A phenylalanine on one of the target's helices lies in the middle of this binding site, between a partly hydrophobic patch and a long helical face rich in charged side chains. The target is DsrT, a dissimilatory sulfite reductase system component from an unclassified Candidatus Sulfopaludibacter.

Target sequence: MAVQSKEGIIESWLERVLRSDPGQSTAFLATERDPFRNPAGSTIRQALGILVDELLLGMDRGRITVAMDALMQIRAVQGLEPGHALEFLFQLKEILRSHLEGPEREFVNDRIDEVALLAFDLYMKYRERTYQARTNEARRRLFVMERRLAPCEEQDWQHRGGI

Starting binder: DEEKEELLEEVEEMLEEMQRQFENAMDFLEALKKNSPGNDDAYERIKNYMPRTMKSTFEILQKLIEELLQ

Co-folded model of the target and the binder:
């Protein structure tokens, strides 16, 4: 794959990834290349580059997992439904249609499906962690609420009256 | 009191959101299975594990709702 062709693939794919983020400016995230001004866009772009490399070459599981893990952490915070959050992986098949031919295209499409299952597994892990954190916060709020209503009132009364 | 009612509403919304997310996730897996039959083993693994990993959080949320209704 030529360097210019690969960079074009990554730009098209990045735009698809960022389009599904309802809480951020897609234009800024897609176009600002300075990692200090746009750390989220830089991280996503870097992960997509690694994924494209491995899909077309050796499918190094370690590199794919690290890149996908970074990407899914960011995606899971966005709160999208799993189907929307992961749709961009299948959109890569559309992007690559003009860059690959016959047997090579089918080979890479199968790899994309394998990576999509990994992405799903990671995404659901981070979504579950988000729900666990929200649940723990709700439990903490109830605990504080009950202490405020029962023990503080009893302690205040006993302190004022009992000493 | 009003704070307790607000927390109950938030917890109920979280439970409903989790149910929708789970349903959407199962729909995604079904679609992936149809489009990629060579991944049957991975699909079945995730289908078997995912309800178990979510069950604990569902149970905690339902218990929290019960406590808030007291």
């Amino acid at each position: 794959m030529a360097v210019q062709s690969k960079e074009g693939i990554i730009e098209s794919w990045l735009e698809r990834v960022l389009r599904s983020d309802p809480g951020q400016s897609t234009a800024f995230l897609a176009t600002e290349r300075d990692p200090f001004r746009n750390p989220a866009g830089s991280t996503i772009r870097q992960a997509l580059g690694i994924l494209v490399d491995e899909l077309l070459l050796g499918m190094d599981r370690g590199r794919i997992t690290v890149a996908m893990d970074a990407l899914m952490q960011i995606r899971a915070v966005q709160g999208l439904e799993p189907g929307h959050a992961l749709e961009f992986l299948f959109q890569l098949k559309e992007i690559l249609r003009s860059h690959l031919e016959g047997p090579e295209r089918e080979f890479v499409n199968d790899r994309i499906d394998e990576v999509a299952l990994l992405a799903f597994d990671l995404y659901m892990k981070y979504r579950e962690r988000t729900y666990q954190a929200r649940t723990n916060e709700a439990r903490r709020r109830l605990f504080v609420m009950e202490r405020r209503l029962a023990p503080c009132e009893e302690q205040d009364w006993q302190h004022r009256g009992g000493i | 009191d009003e704070e307790k009612e607000e927390l109950l509403e938030e917890v109920e919304e979280m439970l409903e959101e989790m149910q929708r997310q789970f349903e959407n996730a199962m729909d995604f897996l079904e679609a992936l299975k149809k489009n990629s039959p060579g991944n049957d083993d991975a699909y079945e693994r995730i289908k078997n594990y995912m309800p178990r990993t979510m069950k604990s959080t569902f149970e905690i949320l339902q218990k929290l709702i019960e406590e808030l209704l007291q």

The binder has 70 residues and meets the target with two helices and their connecting loop. Below, residues numbered 80 or higher are the target's, and lower numbers are the binder's. Every structure and binding outcome here comes from computation, not experiment. Each round alters the template, the best design so far.

## Round 1

In the first helix, M18 rests on Y131, while N24 touches E81 and P82 and hydrogen-bonds to the G83 backbone. Is M18->L/N24->Q bad news for binding? Yes, predicted binding suffers, so the template stays. L18 still meets Y131, but Q24 keeps only E81, and Q21 loses its bond to the L80 backbone. A looser hold on this corner may be responsible.

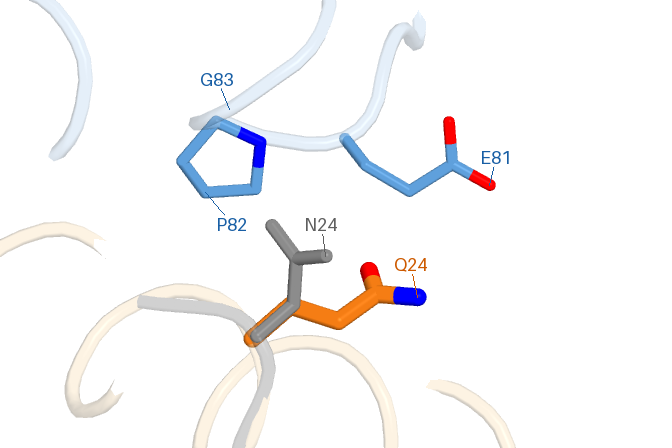
N24->Q beside E81, P82 and G83, with the old side chain gray, the new one orange and the target's residues blue. These views use one predicted model apiece and draw its polar contacts as dashes; the text counts only contacts that most of the models share.

## Round 2

A25 sits against P82, F120 and M124, N35 grazes D113, and M18 lies on Y131. Is M18->L/A25->G/N35->R expected to raise affinity? No change is expected. Glycine gives up most of alanine's packing, while R35 reaches F90, so loss and gain may cancel.

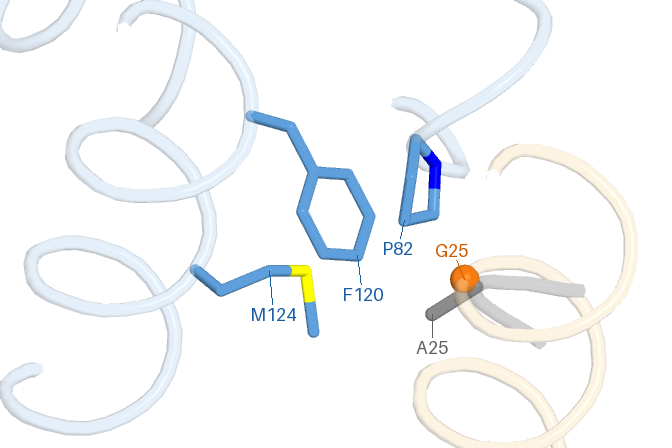
A25->G near P82, F120 and M124.

## Round 3

Q21 hydrogen-bonds to R127 and the L80 backbone, N24 to the G83 backbone, and second-helix L64 lies against A138, R139 and L142. Does the Q21->L/N24->Q/L64->I variant bind more tightly? Yes, it is predicted to, and it becomes the template. L21 nestles among P82, M124, R127 and Y131, Q24 touches E81 and P82, and I64 keeps leucine's partners. Hydrophobic burial at 21 plausibly outweighs the lost hydrogen bonds, though no swap is isolated.

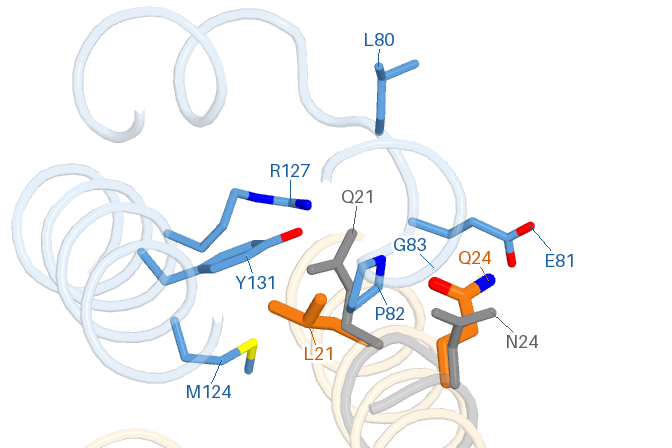
Q21->L/N24->Q with L80, E81, P82, G83, M124, R127 and Y131.

## Round 4

L29 leans on F120, and M54 brushes M124 and E128. Does L29->F/M54->I spell trouble? Yes, modelled binding weakens, and both swaps are dropped. F29 finds no new partner, I54 only skims E128, and T53 loses its hydrogen bond to E128. Either the larger ring or the branched isoleucine may fit poorly.

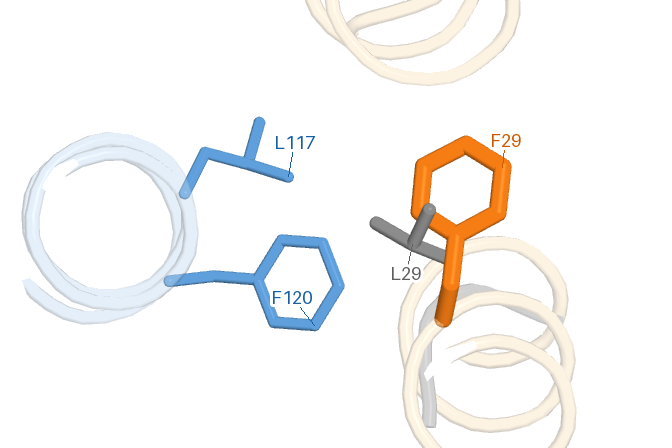
L29->F beside L117 and F120.

## Round 5

In the second helix, I46 covers L117 and F120, and E67 touches L142 near the like-charged E146. Should I46->A/E67->R increase affinity? No, predicted affinity holds level. A46 loses touch with the target, while R67 forms a salt bridge with E146. Better charge pairing may offset the lost packing.

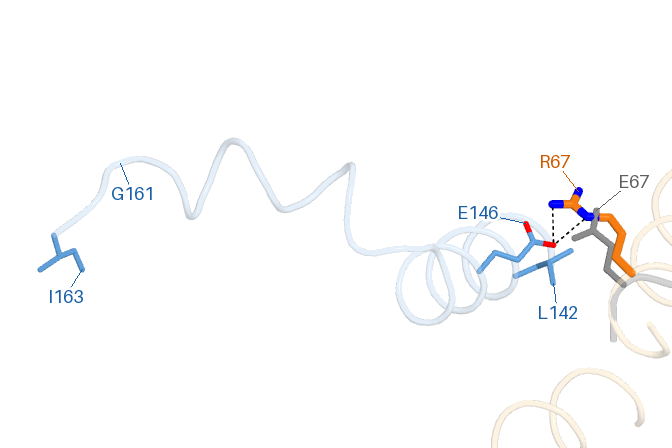
E67->R with L142 and E146.

## Round 6

E17 packs against and hydrogen-bonds to Y131 and forms a salt bridge with R134; E67 still sits by L142 and E146. Does E17->Q/E67->D tighten binding? No, computed binding is essentially unchanged. Q17 stays on Y131 and hydrogen-bonds to R134, perhaps an adequate substitute for the bridge. D67 preserves the like-charge pairing.

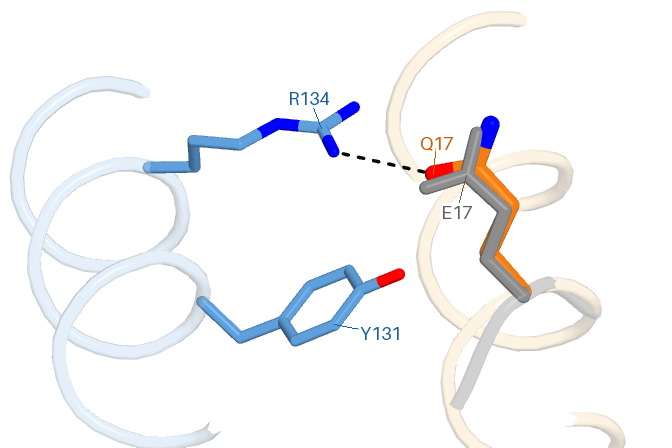
E17->Q beside Y131 and R134.

## Round 7

E3 touches M145 and pairs with R148, E17 engages Y131 and R134, and K63 has no lasting contact. Is E3->I/E17->Q/K63->Y bad news? No, the prediction is neutral. I3 keeps M145, Q17 again bonds to R134, and Y63 just grazes L142. Neither salt bridge seems essential, possibly because exposed charges are already well served by water.

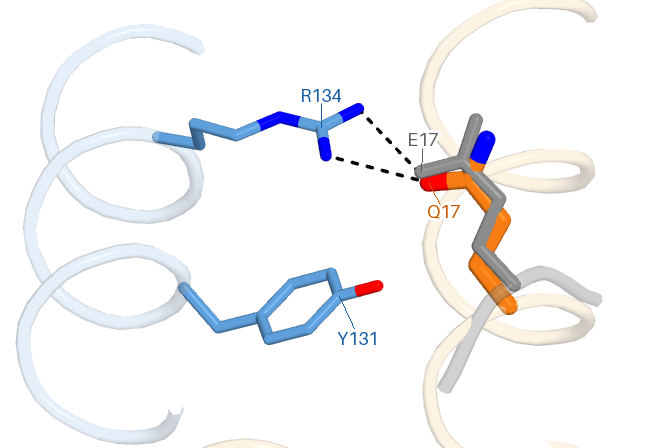
E17->Q with Y131 and R134.

## Round 8

Along the first helix, M14 contacts Y131, R134 and T135, and L32 lies on F90 and L117. Is M14->I/L32->Y expected to increase affinity? Yes, an increase is expected, and this is the new template. Y32 leaves F90, packs against D113 and L117, and hydrogen-bonds to the D113 backbone. I14 lets go of T135, and E10 switches its salt bridge from R141 to R134. Tyrosine's mix of ring and hydroxyl may suit this partly polar spot, although I14 could contribute.

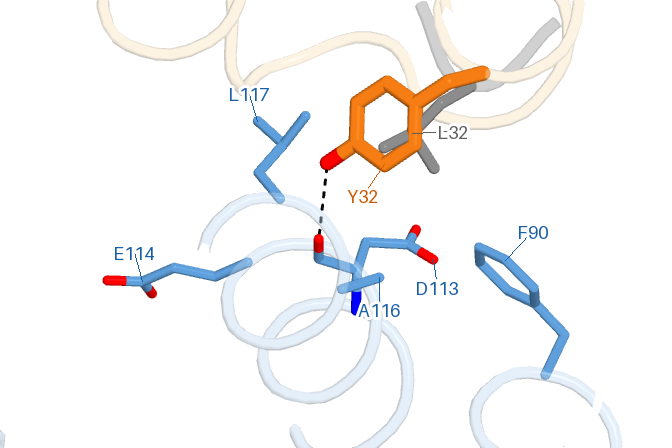
L32->Y among F90, D113, E114, A116 and L117.

## Round 9

Y32 touches D113 and L117, and both it and the loop residue S36 hydrogen-bond to D113. Does Y32->L/S36->I grip the target more tightly? No, predicted binding is weaker, and the template stands. L32 returns to F90 and L117, and I36 touches D113 and L117. Neither side chain can hydrogen-bond, which probably leaves D113 less well satisfied.

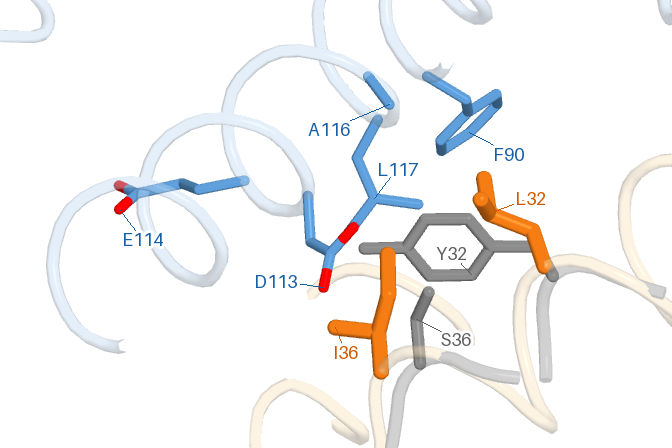
Y32->L/S36->I near F90, D113 and L117.

## Round 10

N35 has no steady partner, and Y49 only brushes D121. Does N35->R/Y49->S hurt? No, modelled binding stays about the same. R35 lies against F90, and S49 is out of contact. Both positions look peripheral.

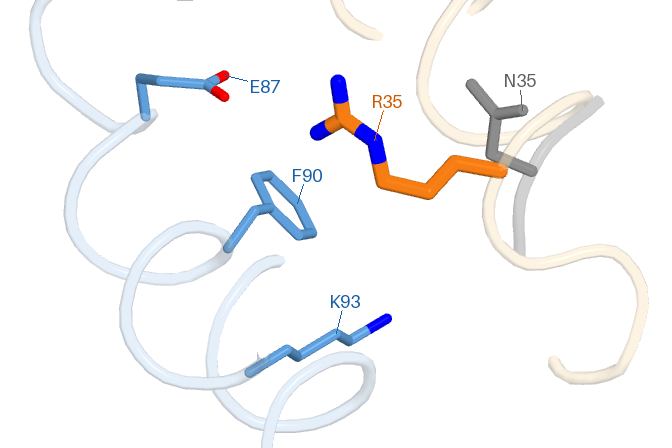
N35->R with E87, F90 and K93.

## Round 11

K4 touches M145, S36 bonds to D113, and F28 fits among P82, G83, L86, F90 and F120. Is higher affinity expected from K4->R/F28->A/S36->I? No, a decrease is expected, so the swaps are discarded. R4 keeps M145, but A28 reaches only P82 and F120, I36 trades the hydrogen bond for packing, and Y32 loses its packing on D113 and L117. Emptying the hydrophobic patch is a likely cause, with I36 also suspect.

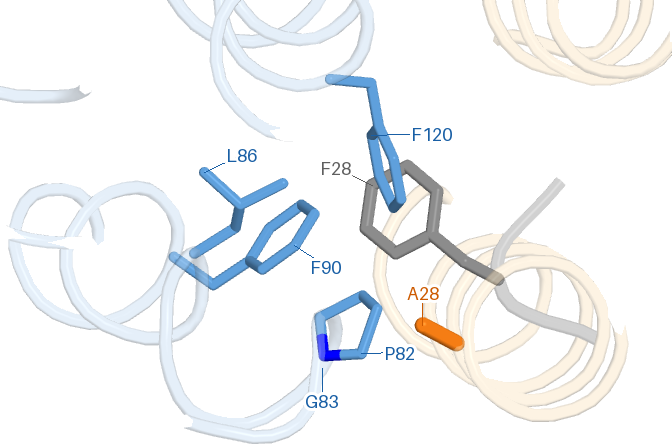
F28->A among P82, G83, L86, F90 and F120.

## Round 12

Y32 and S36 bond to D113, and M54 rests on E128. Does the Y32->L/S36->I/M54->F variant bind more tightly? No, it is predicted to match the template, which stays. The D113 hydrogen bonds vanish as in round 9, but F54 covers M124 as well as E128, and L32 also reaches F120. M54->F is the only difference from that round, so its added packing probably compensates.

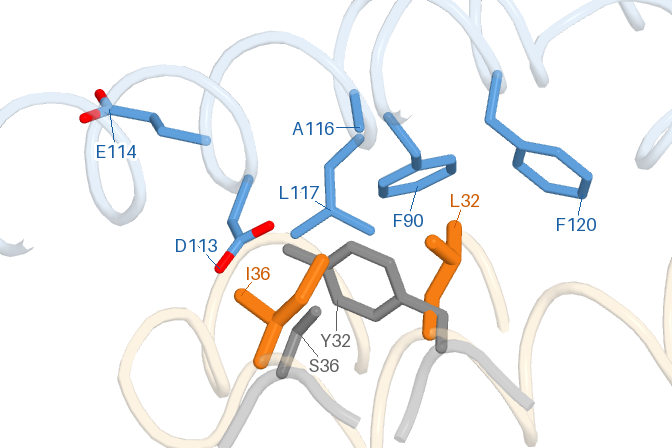
Y32->L/S36->I near F90, D113, L117 and F120.

## Round 13

A25 meets F120 and M124, F28 fills the neighboring hydrophobic patch, and N35 is free. Is A25->G/F28->A/N35->R bad news? Yes, computed binding falls, and the template is kept. G25 makes only glancing contact and A28 retains just P82, while R35 touches F90 and forms a salt bridge with E87. Since A25->G and N35->R were tolerated in round 2, on an earlier template, the missing ring is the likeliest cause.

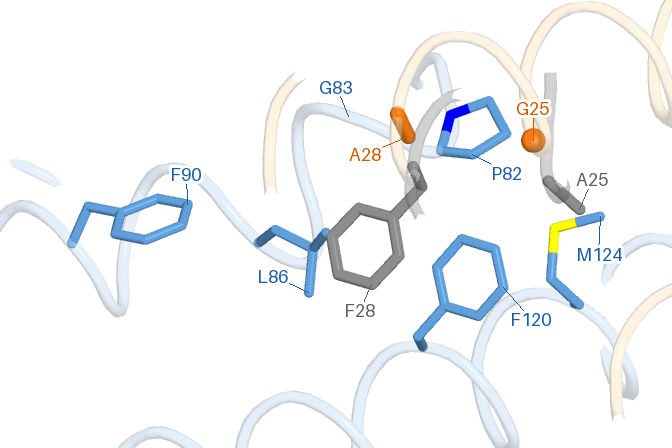
F28->A/A25->G with P82, G83, L86, F90, F120 and M124.

## Round 14

T53 hydrogen-bonds to E128, and K63 stays clear of the target. Should T53->A/K63->E raise affinity? No change is expected. A53 merely skims E128, and E63 remains unengaged. The threonine's bond appears dispensable.

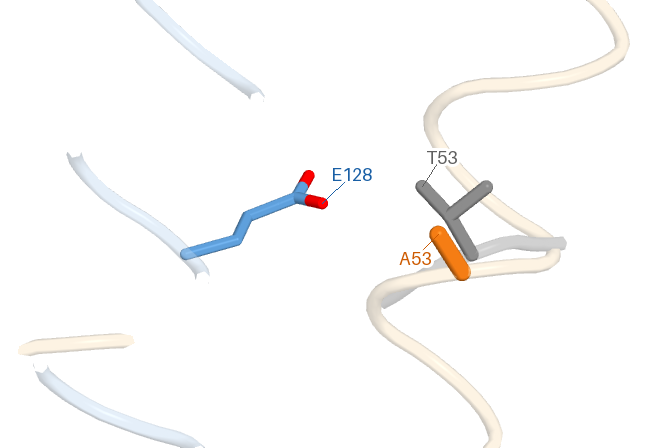
T53->A beside E128.

## Round 15

N35 lacks a partner, while S36 touches and hydrogen-bonds to D113. Does N35->R/S36->I bind more tightly than the template? No, binding is predicted to be weaker, so neither swap is kept. R35 meets F90, as in the neutral round 10, and I36 presses on D113 without bonding. That points to the cost of replacing a hydroxyl with hydrocarbon beside a carboxylate.

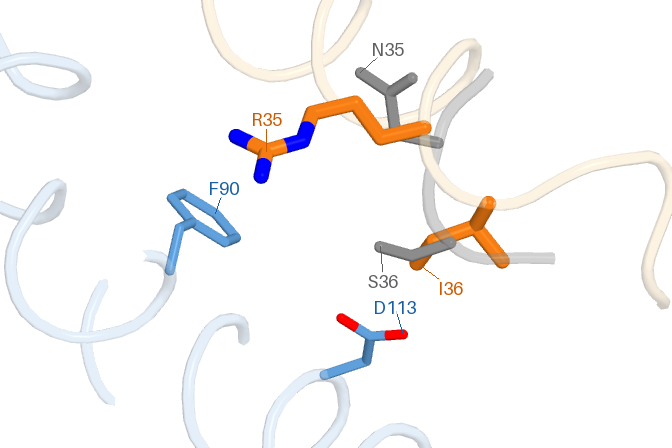
S36->I/N35->R near F90 and D113.

## Round 16

M18 lies on Y131, and T53 bonds to E128. Does M18->W/T53->K harm binding? No, the predicted effect is neutral. W18 spans E128 and Y131, K53 forms a salt bridge with E128, and M54 shifts from E128 to M124. The contacts do not explain why these additions bring no gain.

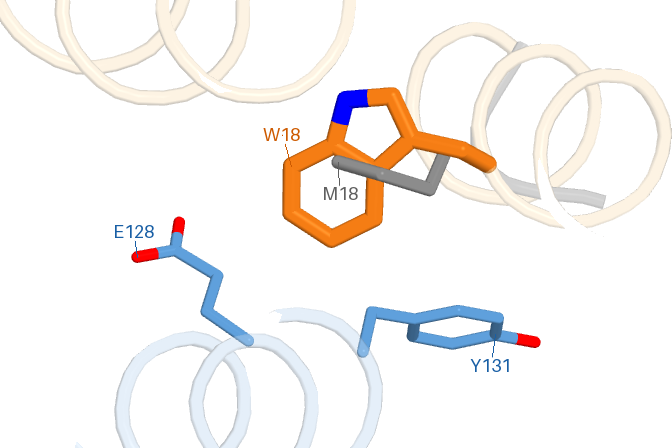
M18->W with E128 and Y131.

## What the target wants

The best design is the round 8 template, carrying M14->I/Q21->L/N24->Q/L32->Y/L64->I. It is predicted to bind better than the start, with a confidently modelled interface.

Final binder: DEEKEELLEEVEEILEEMQRLFEQAMDFLEAYKKNSPGNDDAYERIKNYMPRTMKSTFEILQKIIEELLQ

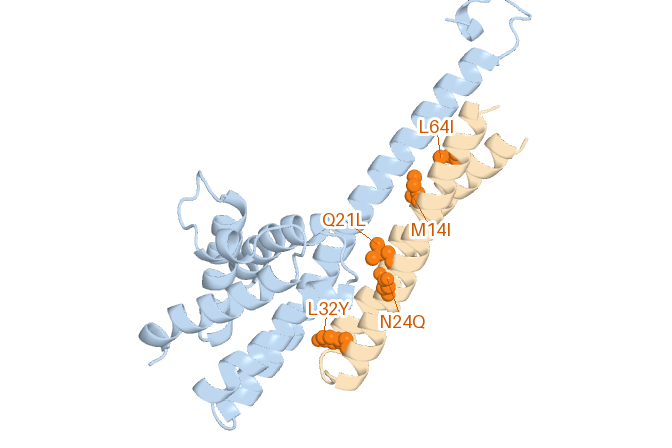
The final complex, with the target pale blue, the binder pale orange and side chains that differ from the start as orange spheres.

The predictions favor a hydrophobic center: a large ring at 28 against L86, F90 and F120, and leucine at 21 between P82, M124 and Y131. A25, L29, I46 and M50 surround F120, while L7, I14, I60, L61, I64 and L68 follow the target helix from Y131 to M145. Near D113, the predictions favor side chains that can hydrogen-bond, with tyrosine at 32 and serine at 36. These preferences are inferences from swaps made in groups.

Designs fare worse in the models with alanine at 28, with L29->F/M54->I, and with isoleucine at 36 except when F54 accompanies it. Salt bridges added or removed at 3, 17, 53 and 67 bring no net predicted change in the combinations tried, so the central packing and the bonds to D113 deserve attention first.